The target is the chi subunit of DNA polymerase III from Oleispira: MTDIDFYILSAQEPQQRLDFACRLVEKAYRSRCKVYVHFDSEIQAKTFDELLWSYRDNSFIPHGLVASDALEDNCPVHIGFGDQQPPHFDVLLNLATEIPSTFARHKRLLEIVIQQDAVLTSTRLHYKFYKERGYPINNIDMRISD

The starting binder is an antibody Fv: VH: QVQLQQSGADLVRPGASVKLSCTASGFTITNSLMHWVKQRPEQGLEWIGRIYASSGKAKYAPKFQDKATLTADTSSNTAYLQLSSLTSEDTAVYYCGRGASISSWGQGTTLTVSS VL: DIVMTQSQKLMSTSVGDRVSITCKASQIVNVYLAWYQQKPGQSPKPLIYLASRRHTGVPDRFTGSGSGTDFTLTINNVQSDDLADYFCLQYNSDPLTFGAGTKLELK

Predicted starting complex, target first:
């Protein structure tokens, strides 16, 4: 059964959510996990792909977009959107407003919450969805450690 | 250093077609989004579309769907904009751009559709 | 289509002033907002991406702020070299759309 982690940040800016997402991807990569990062759109996915390249000068994290009609990519980190199929099922980092239909195939699912109305609304709906279906939820409340 | 070099100015007749080029250096277009943008003084900047060269898939603004065709040649590291059935409305400066936020721009190509 | 509105088409200022250029989206674009500077005869120069991040080489006196629908480019300590047109771009949703621009000139 998929293990669900909710990272609850004190941050209010969506840019800080993306920065934290980069740190989570790096942590999972260094733990030798394969990571699939999911967005609502191609532009959002490509934005994160570009951000991950510039995130830290010394960090090289092999990554690329899921390509449905292109050469297969064996990178440990893939970024996708919409109805694209994940190429692996270790870790799902969900940054989309919707829960991907393939979510339950992953060993772990990560959600990032910030103190911004749109993200609070969508992640509360995600939390309720997982809780009602009996998924194990681990709340990592970063606001308390302040 | 990222650089986008566009083809030179062109003067064409109404009803013709033209193919504008944008050659990249300092990066490979294979894993980039490549955009095309039209600029006219009275109309400002208009997004024509983008192509993801790795997949060959393009997306277009609705008003350019029947006007523009985007292609990419990864072996020459070049993106192309083809404009068909040219009219005076197509007289403009055309830019290519790289990245999700269009973070690098070519120098522009002036297209004049002569009456 | 998401309409990007820059309500001021022309702004007059003096060297050393602080200027704020606004851009409003007709729909939520989150933080997928860029700012450009363009001088006559030149291609647009990228200033800001993700609403608030400066591109490399952009002076610290340029700051971007906002999220959702309301965005601001602030120029502190305006220099004569800052005379240009300034455009916003939303890249949250297709088709990508630009603001009509704000021309900055000296008094």
């Amino acid at each position: 059964m998929t293990d669900i982690d909710f990272y609850i940040l004190s941050a209010q800016e969506p840019q800080q959510r993306l920065d934290f997402a980069c740190r989570l991807v790096e942590k999972a990569y260094r733990s030798r996990c394969k990571v699939y990062v999911h967005f609502d759109s191609e532009i959002q996915a490509k934005t994160f792909d570009e951000l991950l390249w510039s995130y830290r000068d010394n960090s090289f994290i092999p990554h690329g977009l899921v390509a449905s009609d292109a050469l297969e990519d064996n990178c440990p980190v893939h970024i996708g959107f919409g109805d694209q199929q994940p190429p692996h099922f270790d870790v799902l980092l969900n940054l989309a407003t919707e829960i991907p239909s393939t979510f339950a195939r992953h060993k772990r699912l990560l959600e990032i919450v910030i103190q911004q109305d749109a993200v609070l609304t969508s992640t509360r709906l995600h939390y309720k969805f997982y809780k009602e279906r009996g998924y194990p939820i681990n709340n990592i409340d970063m606001r308390i450690s302040d | 250093q990222v650089q986008l070099q566009q083809s030179g100015a062109d003067l064409v007749r109404p009803g013709a077609s033209v193919k504008l080029s944008c050659t990249a250096s300092g990066f490979t277009i294979t894993n980039s989004l490549m955009h095309w943008v039209k600029q006219r003084p009275e109309q400002g900047l208009e997004w024509i579309g983008r192509i993801y060269a790795s997949s060959g898939k393009a997306k277009y603004a609705p008003k350019f769907q029947d006007k523009a065709t985007l292609t990419a040649d990864t072996s020459s590291n070049t993106a192309y904009l083809q404009l068909s059935s040219l009219t005076s409305e197509d007289t403009a400066v055309y830019y290519c751009g790289r990245g999700a936020s269009i973070s690098s721009w070519g120098q522009g190509t002036t297209l004049t559709v002569s009456s | 289509d998401i309409v990007m509105t820059q309500s001021q088409k022309l702004m007059s200022t003096s060297v050393g002033d602080r200027v704020s250029i606004t851009c409003k989206a007709s729909q939520i674009v989150n933080v997928y907002l860029a700012w450009y500077q363009q001088k006559p005869g030149q291609s647009p120069k990228p200033l800001i991406y993700l609403a608030s991040r400066r591109h490399t080489g952009v002076p610290d006196r340029f700051t971007g702020s906002g999220s959702g629908t309301d965005f601001t480019l602030t120029i502190n300590n305006v220099q004569s070299d800052d005379l240009a047109d300034y455009f916003c771009l939303q890249y949250n949703s297709d088709p990508l759309t630009f603001g009509a621009g704000t021309k900055l000139e000296l008094k």

The site centres on a target helix bearing E42, I43, Q44, K46, T47 and E50, with a second patch around P14, Q15 and L18. Binder residues are always marked heavy or light and numbered sequentially along each chain; unmarked residues belong to the target. All structures and outcomes here are computed, with each design judged at its predicted interface rather than measured.

The first design makes the substitutions heavy L33→F, heavy S55→T, heavy I102→L and light S93→Q. Of the old residues, only heavy L33 has a steady partner, K46. The design is predicted to bind more tightly than the start and becomes the reference, on which further substitutions are made. Heavy F33 spans E42, I43 and K46, and heavy T55 reaches A67. The broad ring plausibly covers the helix better, though its contribution is not isolated.

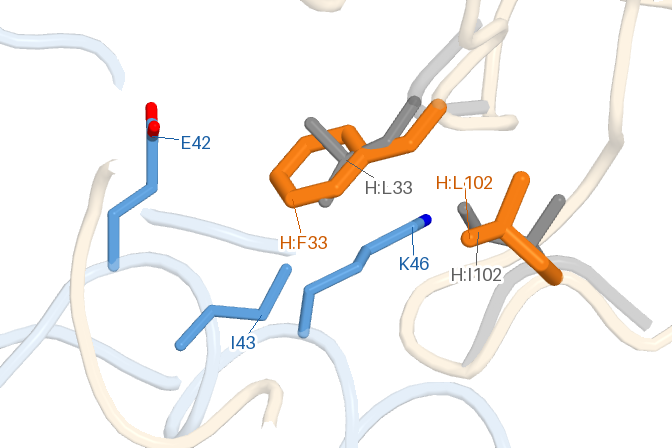
Heavy L33→F and heavy I102→L, with old side chains gray, new ones orange, and target E42, I43 and K46 blue. The close-ups each come from a single predicted structure, whose polar contacts are dashed; a bond that most other predictions lack is treated as absent in the text.

The next design combines heavy F33→N with light Y32→F and light S52→R. Besides removing the new ring, it alters residues that lie against Q44 and T47 and hydrogen-bond to Q15, respectively. It is predicted to bind far more weakly. No reliable pose emerges, so lost nonpolar coverage is only a possible cause.

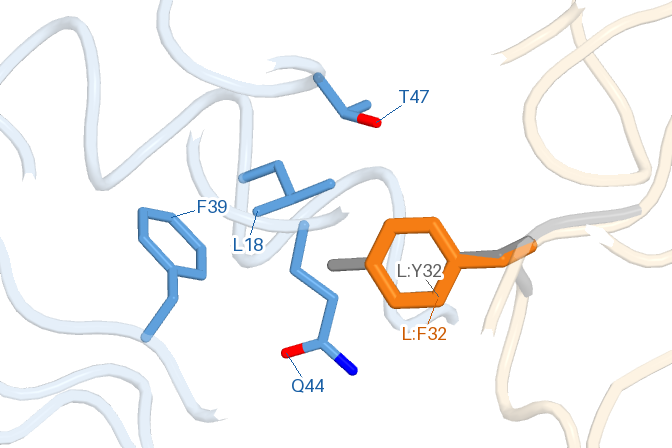
Light Y32→F, overlaid on the reference pose beside Q44 and T47.

Heavy G99→H, heavy A100→Y and light R53→N come next. The glycine grazes E50, the alanine nestles against I43, K46 and T47 with a backbone hydrogen bond to E50, and the arginine pairs with D19. The set is predicted to impair binding greatly. The antibody adopts another pose, with both new rings at A67 and light N53 disengaged, suggesting that the original fit cannot accommodate such bulk.

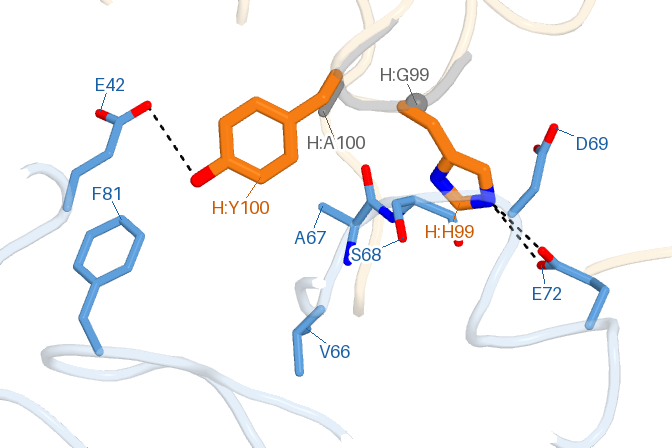
Heavy A100→Y and heavy G99→H near E42, A67 and E72, with the old binder overlaid on the new pose.

Heavy A100→Y is then joined by light V31→I, at a contact with P14 and Q15, and light L50→Y, at a contact with Q15 and T47. Predicted binding is much weaker. The complex cannot be modelled with confidence, but crowding of the helix by heavy Y100 is a reasonable suspicion.

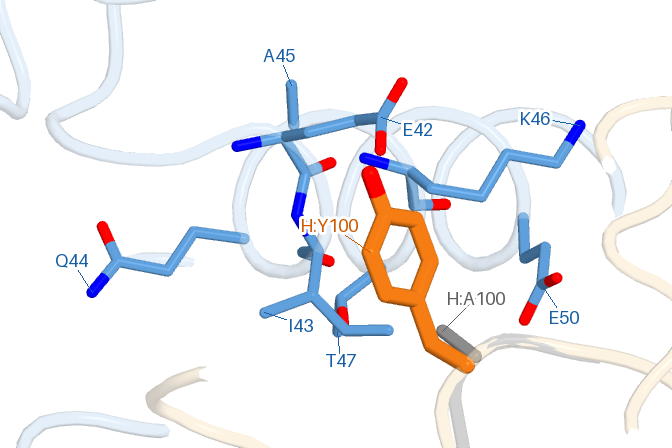
Heavy A100→Y, overlaid on the reference pose near I43, K46, T47 and E50.

Another design carries light N30→Q, light V31→F and light Y91→V. The asparagine only brushes P14, the valine rests on P14 and Q15, and the tyrosine on I43. These substitutions are predicted to improve binding, and all enter the reference. Light Q30 hydrogen-bonds to D40 and lies against T97, while light F31 sits on P14. Longer polar reach and an aromatic face against proline may outweigh the looser contact of light V91 with I43.

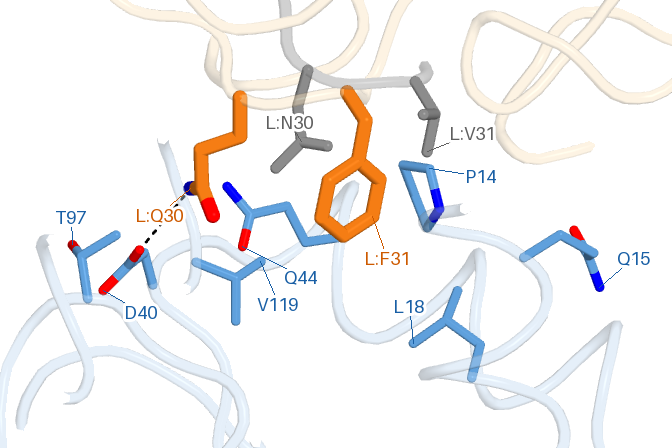
Light V31→F and light N30→Q with P14, D40 and T97.

Heavy T30→I and heavy K57→E next replace residues without steady contacts, while light D94→E lengthens an acid near E42. Predicted binding is essentially unchanged, and the reference stays. Heavy Y52 gains contact with K46 and light L50 with Q15, but both new glutamates lie near E42, where repulsion may offset the gain.

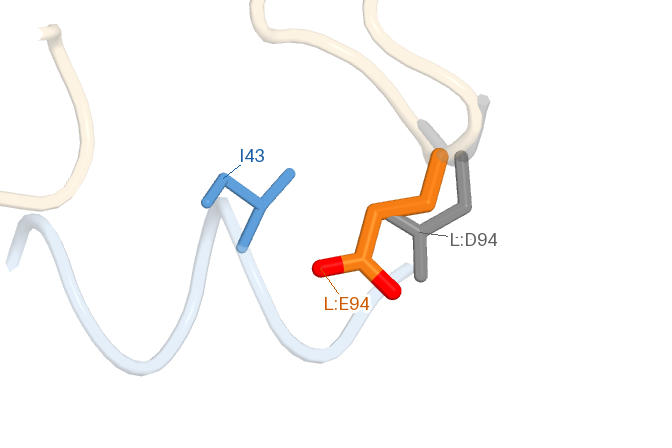
Light D94→E beside I43.

The following design makes heavy F33→L, light F31→L, light N92→D and light Q93→G. The heavy ring covers E42, I43, K46 and L65, and the light ring P14. The asparagine hydrogen-bonds to S41 and Q44, and the glutamine skims S41 and I43. The combination is predicted to diminish binding. Heavy L33 loses I43 and L65, and light D92 loses the backbone hydrogen bonds, probably costing more than light L31 recovers at Q15 and L18.

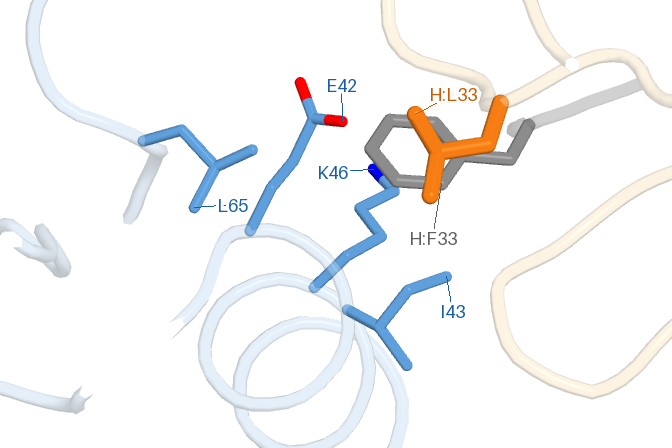
Heavy F33→L with E42, I43, K46 and L65.

Heavy G99→Y, light R53→T and light N92→W change the glycine beside E50, the arginine now resting on Q15, and the asparagine bonded to S41 and Q44. The design is predicted to bind far more weakly. Its placement is uncertain, though two large rings may be hard to fit beside the helix.

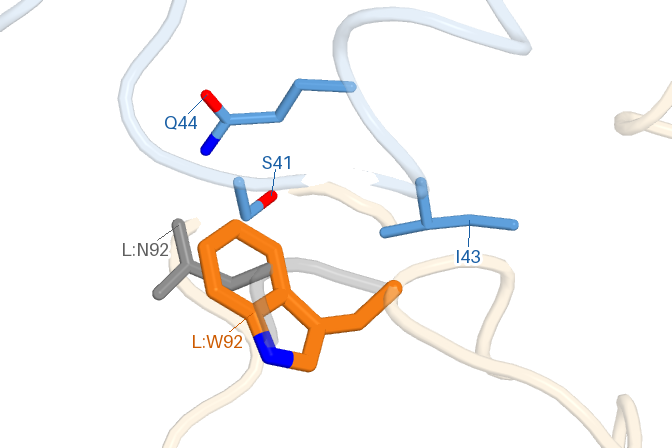
Light N92→W with S41, I43 and Q44.

Next, heavy A100→P and light F31→L alter contacts with the helix and P14, while heavy T55→S and light Q93→G trim residues that scarcely reach the target. This is predicted to impair binding severely, and no dependable pose results. Proline restricts the backbone and lacks an amide hydrogen, so it could disrupt the bond to E50.

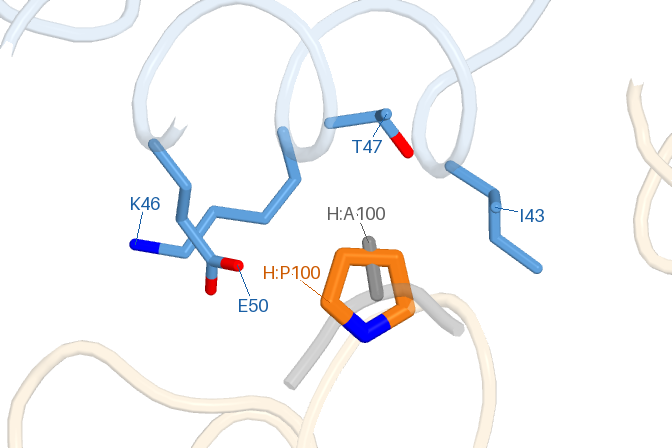
Heavy A100→P with I43, K46, T47 and E50.

Heavy T30→I and light D94→E return, now with light V29→I. The aspartate lies near E42; the other two have no steady partner. The design is predicted to boost binding and becomes the reference. Neither isoleucine engages the target, and light E94 remains near E42, but heavy Y52 meets K46, light L50 meets Q15 and light F31 reaches V119. Comparison with the earlier neutral design points to adding light I29, which may adjust its loop, or to retaining heavy K57.

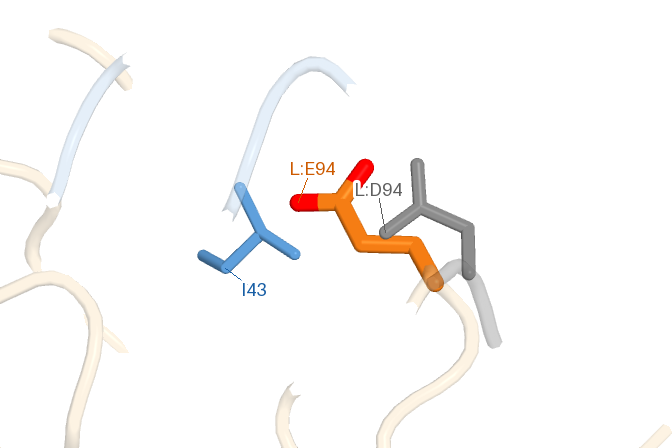
Light D94→E, shown with I43.

Heavy F33→Y, heavy Y52→F, heavy S54→H and light R53→N follow. The phenylalanine covers the helix, the tyrosine touches K46 and L65, the serine grazes S68, and the arginine now forms a salt bridge with E13. Binding is predicted to be much weaker. Heavy Y33 shifts from E42 and I43 toward E50, heavy F52 disengages and the salt bridge disappears, losses that heavy H54 on A70 apparently cannot repay.

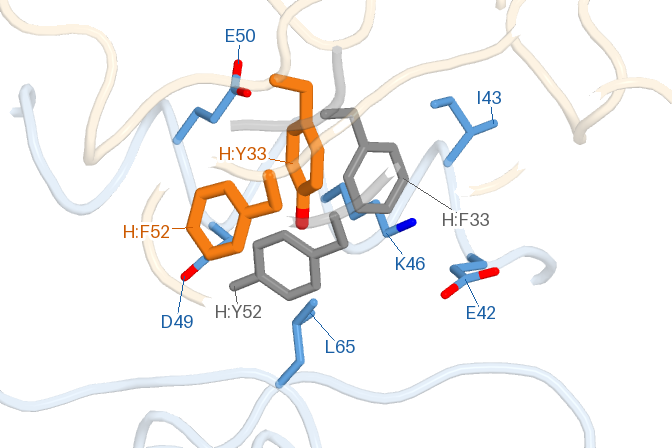
Heavy F33→Y and heavy Y52→F with E42, I43, K46, E50 and L65.

Heavy F33→Y is also combined with heavy S101→Q, light Y32→R and light L50→I. The serine has no steady partner, whereas light Y32 lies on Q44 and light L50 on Q15 and L18. This set is predicted to diminish binding sharply. Without a trustworthy pose, contacts cannot explain the loss.

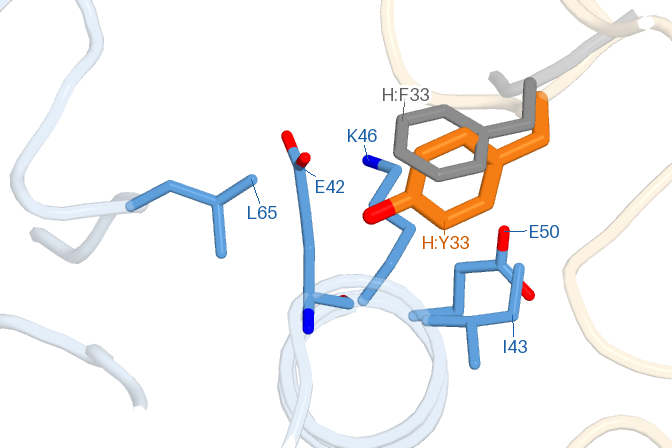
Heavy F33→Y, overlaid on the reference pose near E42, I43 and K46.

Heavy G99→D, light Y49→S and light R53→P replace glancing contacts with E50 and Q15 and the partner of E13, respectively. The design is predicted to bind more weakly. Heavy D99 presses a negative charge against E50, and light P53 touches Q15 but cannot pair with E13, so poorer electrostatics is a likely cause.

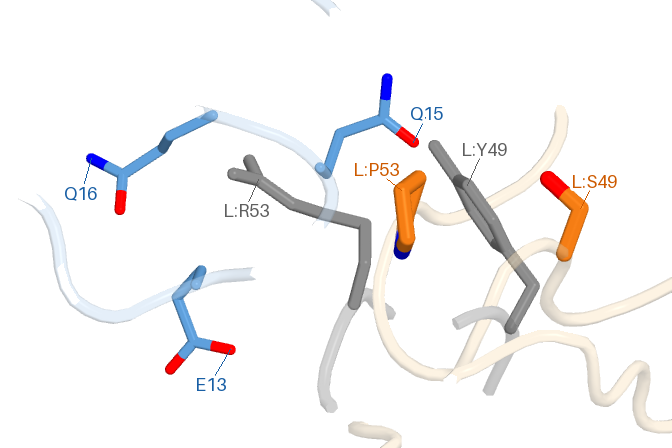
Light R53→P and light Y49→S with E13, Q15 and Q16.

Heavy S32→Y changes a residue at the edge of K46, while light L50→R, light S52→A and light R53→S remodel the loop facing E13, P14, Q15 and L18. Together they are predicted to impair binding. Heavy Y32 reaches E50, light R50 hydrogen-bonds to Q15 and light S53 to E13. These additions seem not to compensate for losing the E13 salt bridge and the contact of heavy F33 with E42.

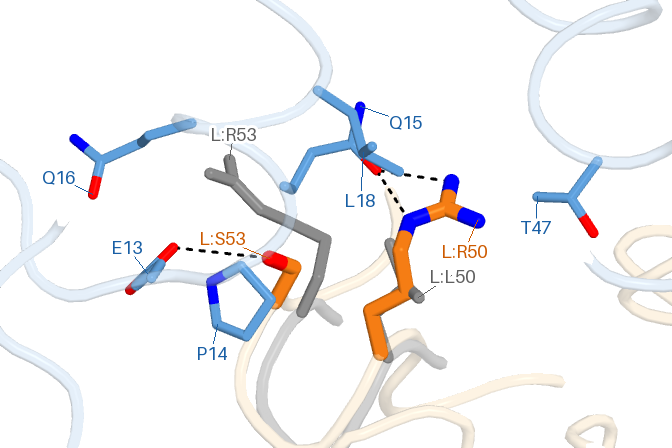
Light L50→R and light R53→S with E13, Q15 and L18.

Heavy K59→R, heavy G99→E and heavy A100→K alter a salt bridge to E42 and the small pair beside the helix. Predicted binding is far weaker. No pose is convincing, but crowding and repulsion between heavy E99 and E50 are plausible causes.

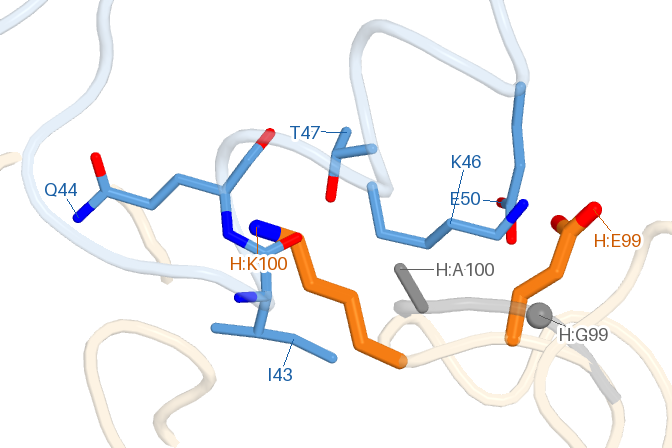
Heavy A100→K and heavy G99→E, overlaid on the reference pose near K46, T47 and E50.

The best design is thus the standing reference, predicted to bind far more tightly than the start. It carries heavy T30→I, L33→F, S55→T and I102→L, and light V29→I, N30→Q, V31→F, Y91→V, S93→Q and D94→E.

Its sequence is: VH: QVQLQQSGADLVRPGASVKLSCTASGFTIINSFMHWVKQRPEQGLEWIGRIYASTGKAKYAPKFQDKATLTADTSSNTAYLQLSSLTSEDTAVYYCGRGASLSSWGQGTTLTVSS VL: DIVMTQSQKLMSTSVGDRVSITCKASQIIQFYLAWYQQKPGQSPKPLIYLASRRHTGVPDRFTGSGSGTDFTLTINNVQSDDLADYFCLQVNQEPLTFGAGTKLELK

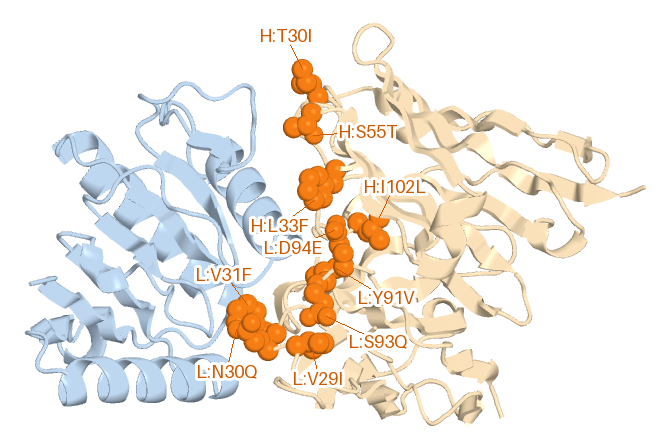
The final complex, with the target pale blue, the binder pale orange and side chains that differ from the start as orange spheres.

Because substitutions came in groups, the preference at any one position is an inference. On the central helix, the predictions favor phenylalanine at heavy 33 over E42, I43 and K46, tyrosine at heavy 52 against K46 and L65, and the small heavy G99 and heavy A100, which allow a backbone hydrogen bond to E50. Around this core, the positive heavy R50 and heavy K59 pair with E42, and the amides light Q30 and light N92 hydrogen-bond to D40 and Q44, with light Y32 also resting on Q44.

At the second patch, the predictions favor an aromatic ring at light 31 against P14 and V119, leucine at light 50 against Q15 and L18, and arginine at light 53 near E13. They disfavor bulk or charge at heavy 99 and heavy 100, proline at heavy 100, and replacement of heavy F33, light L50, light R53 or light N92.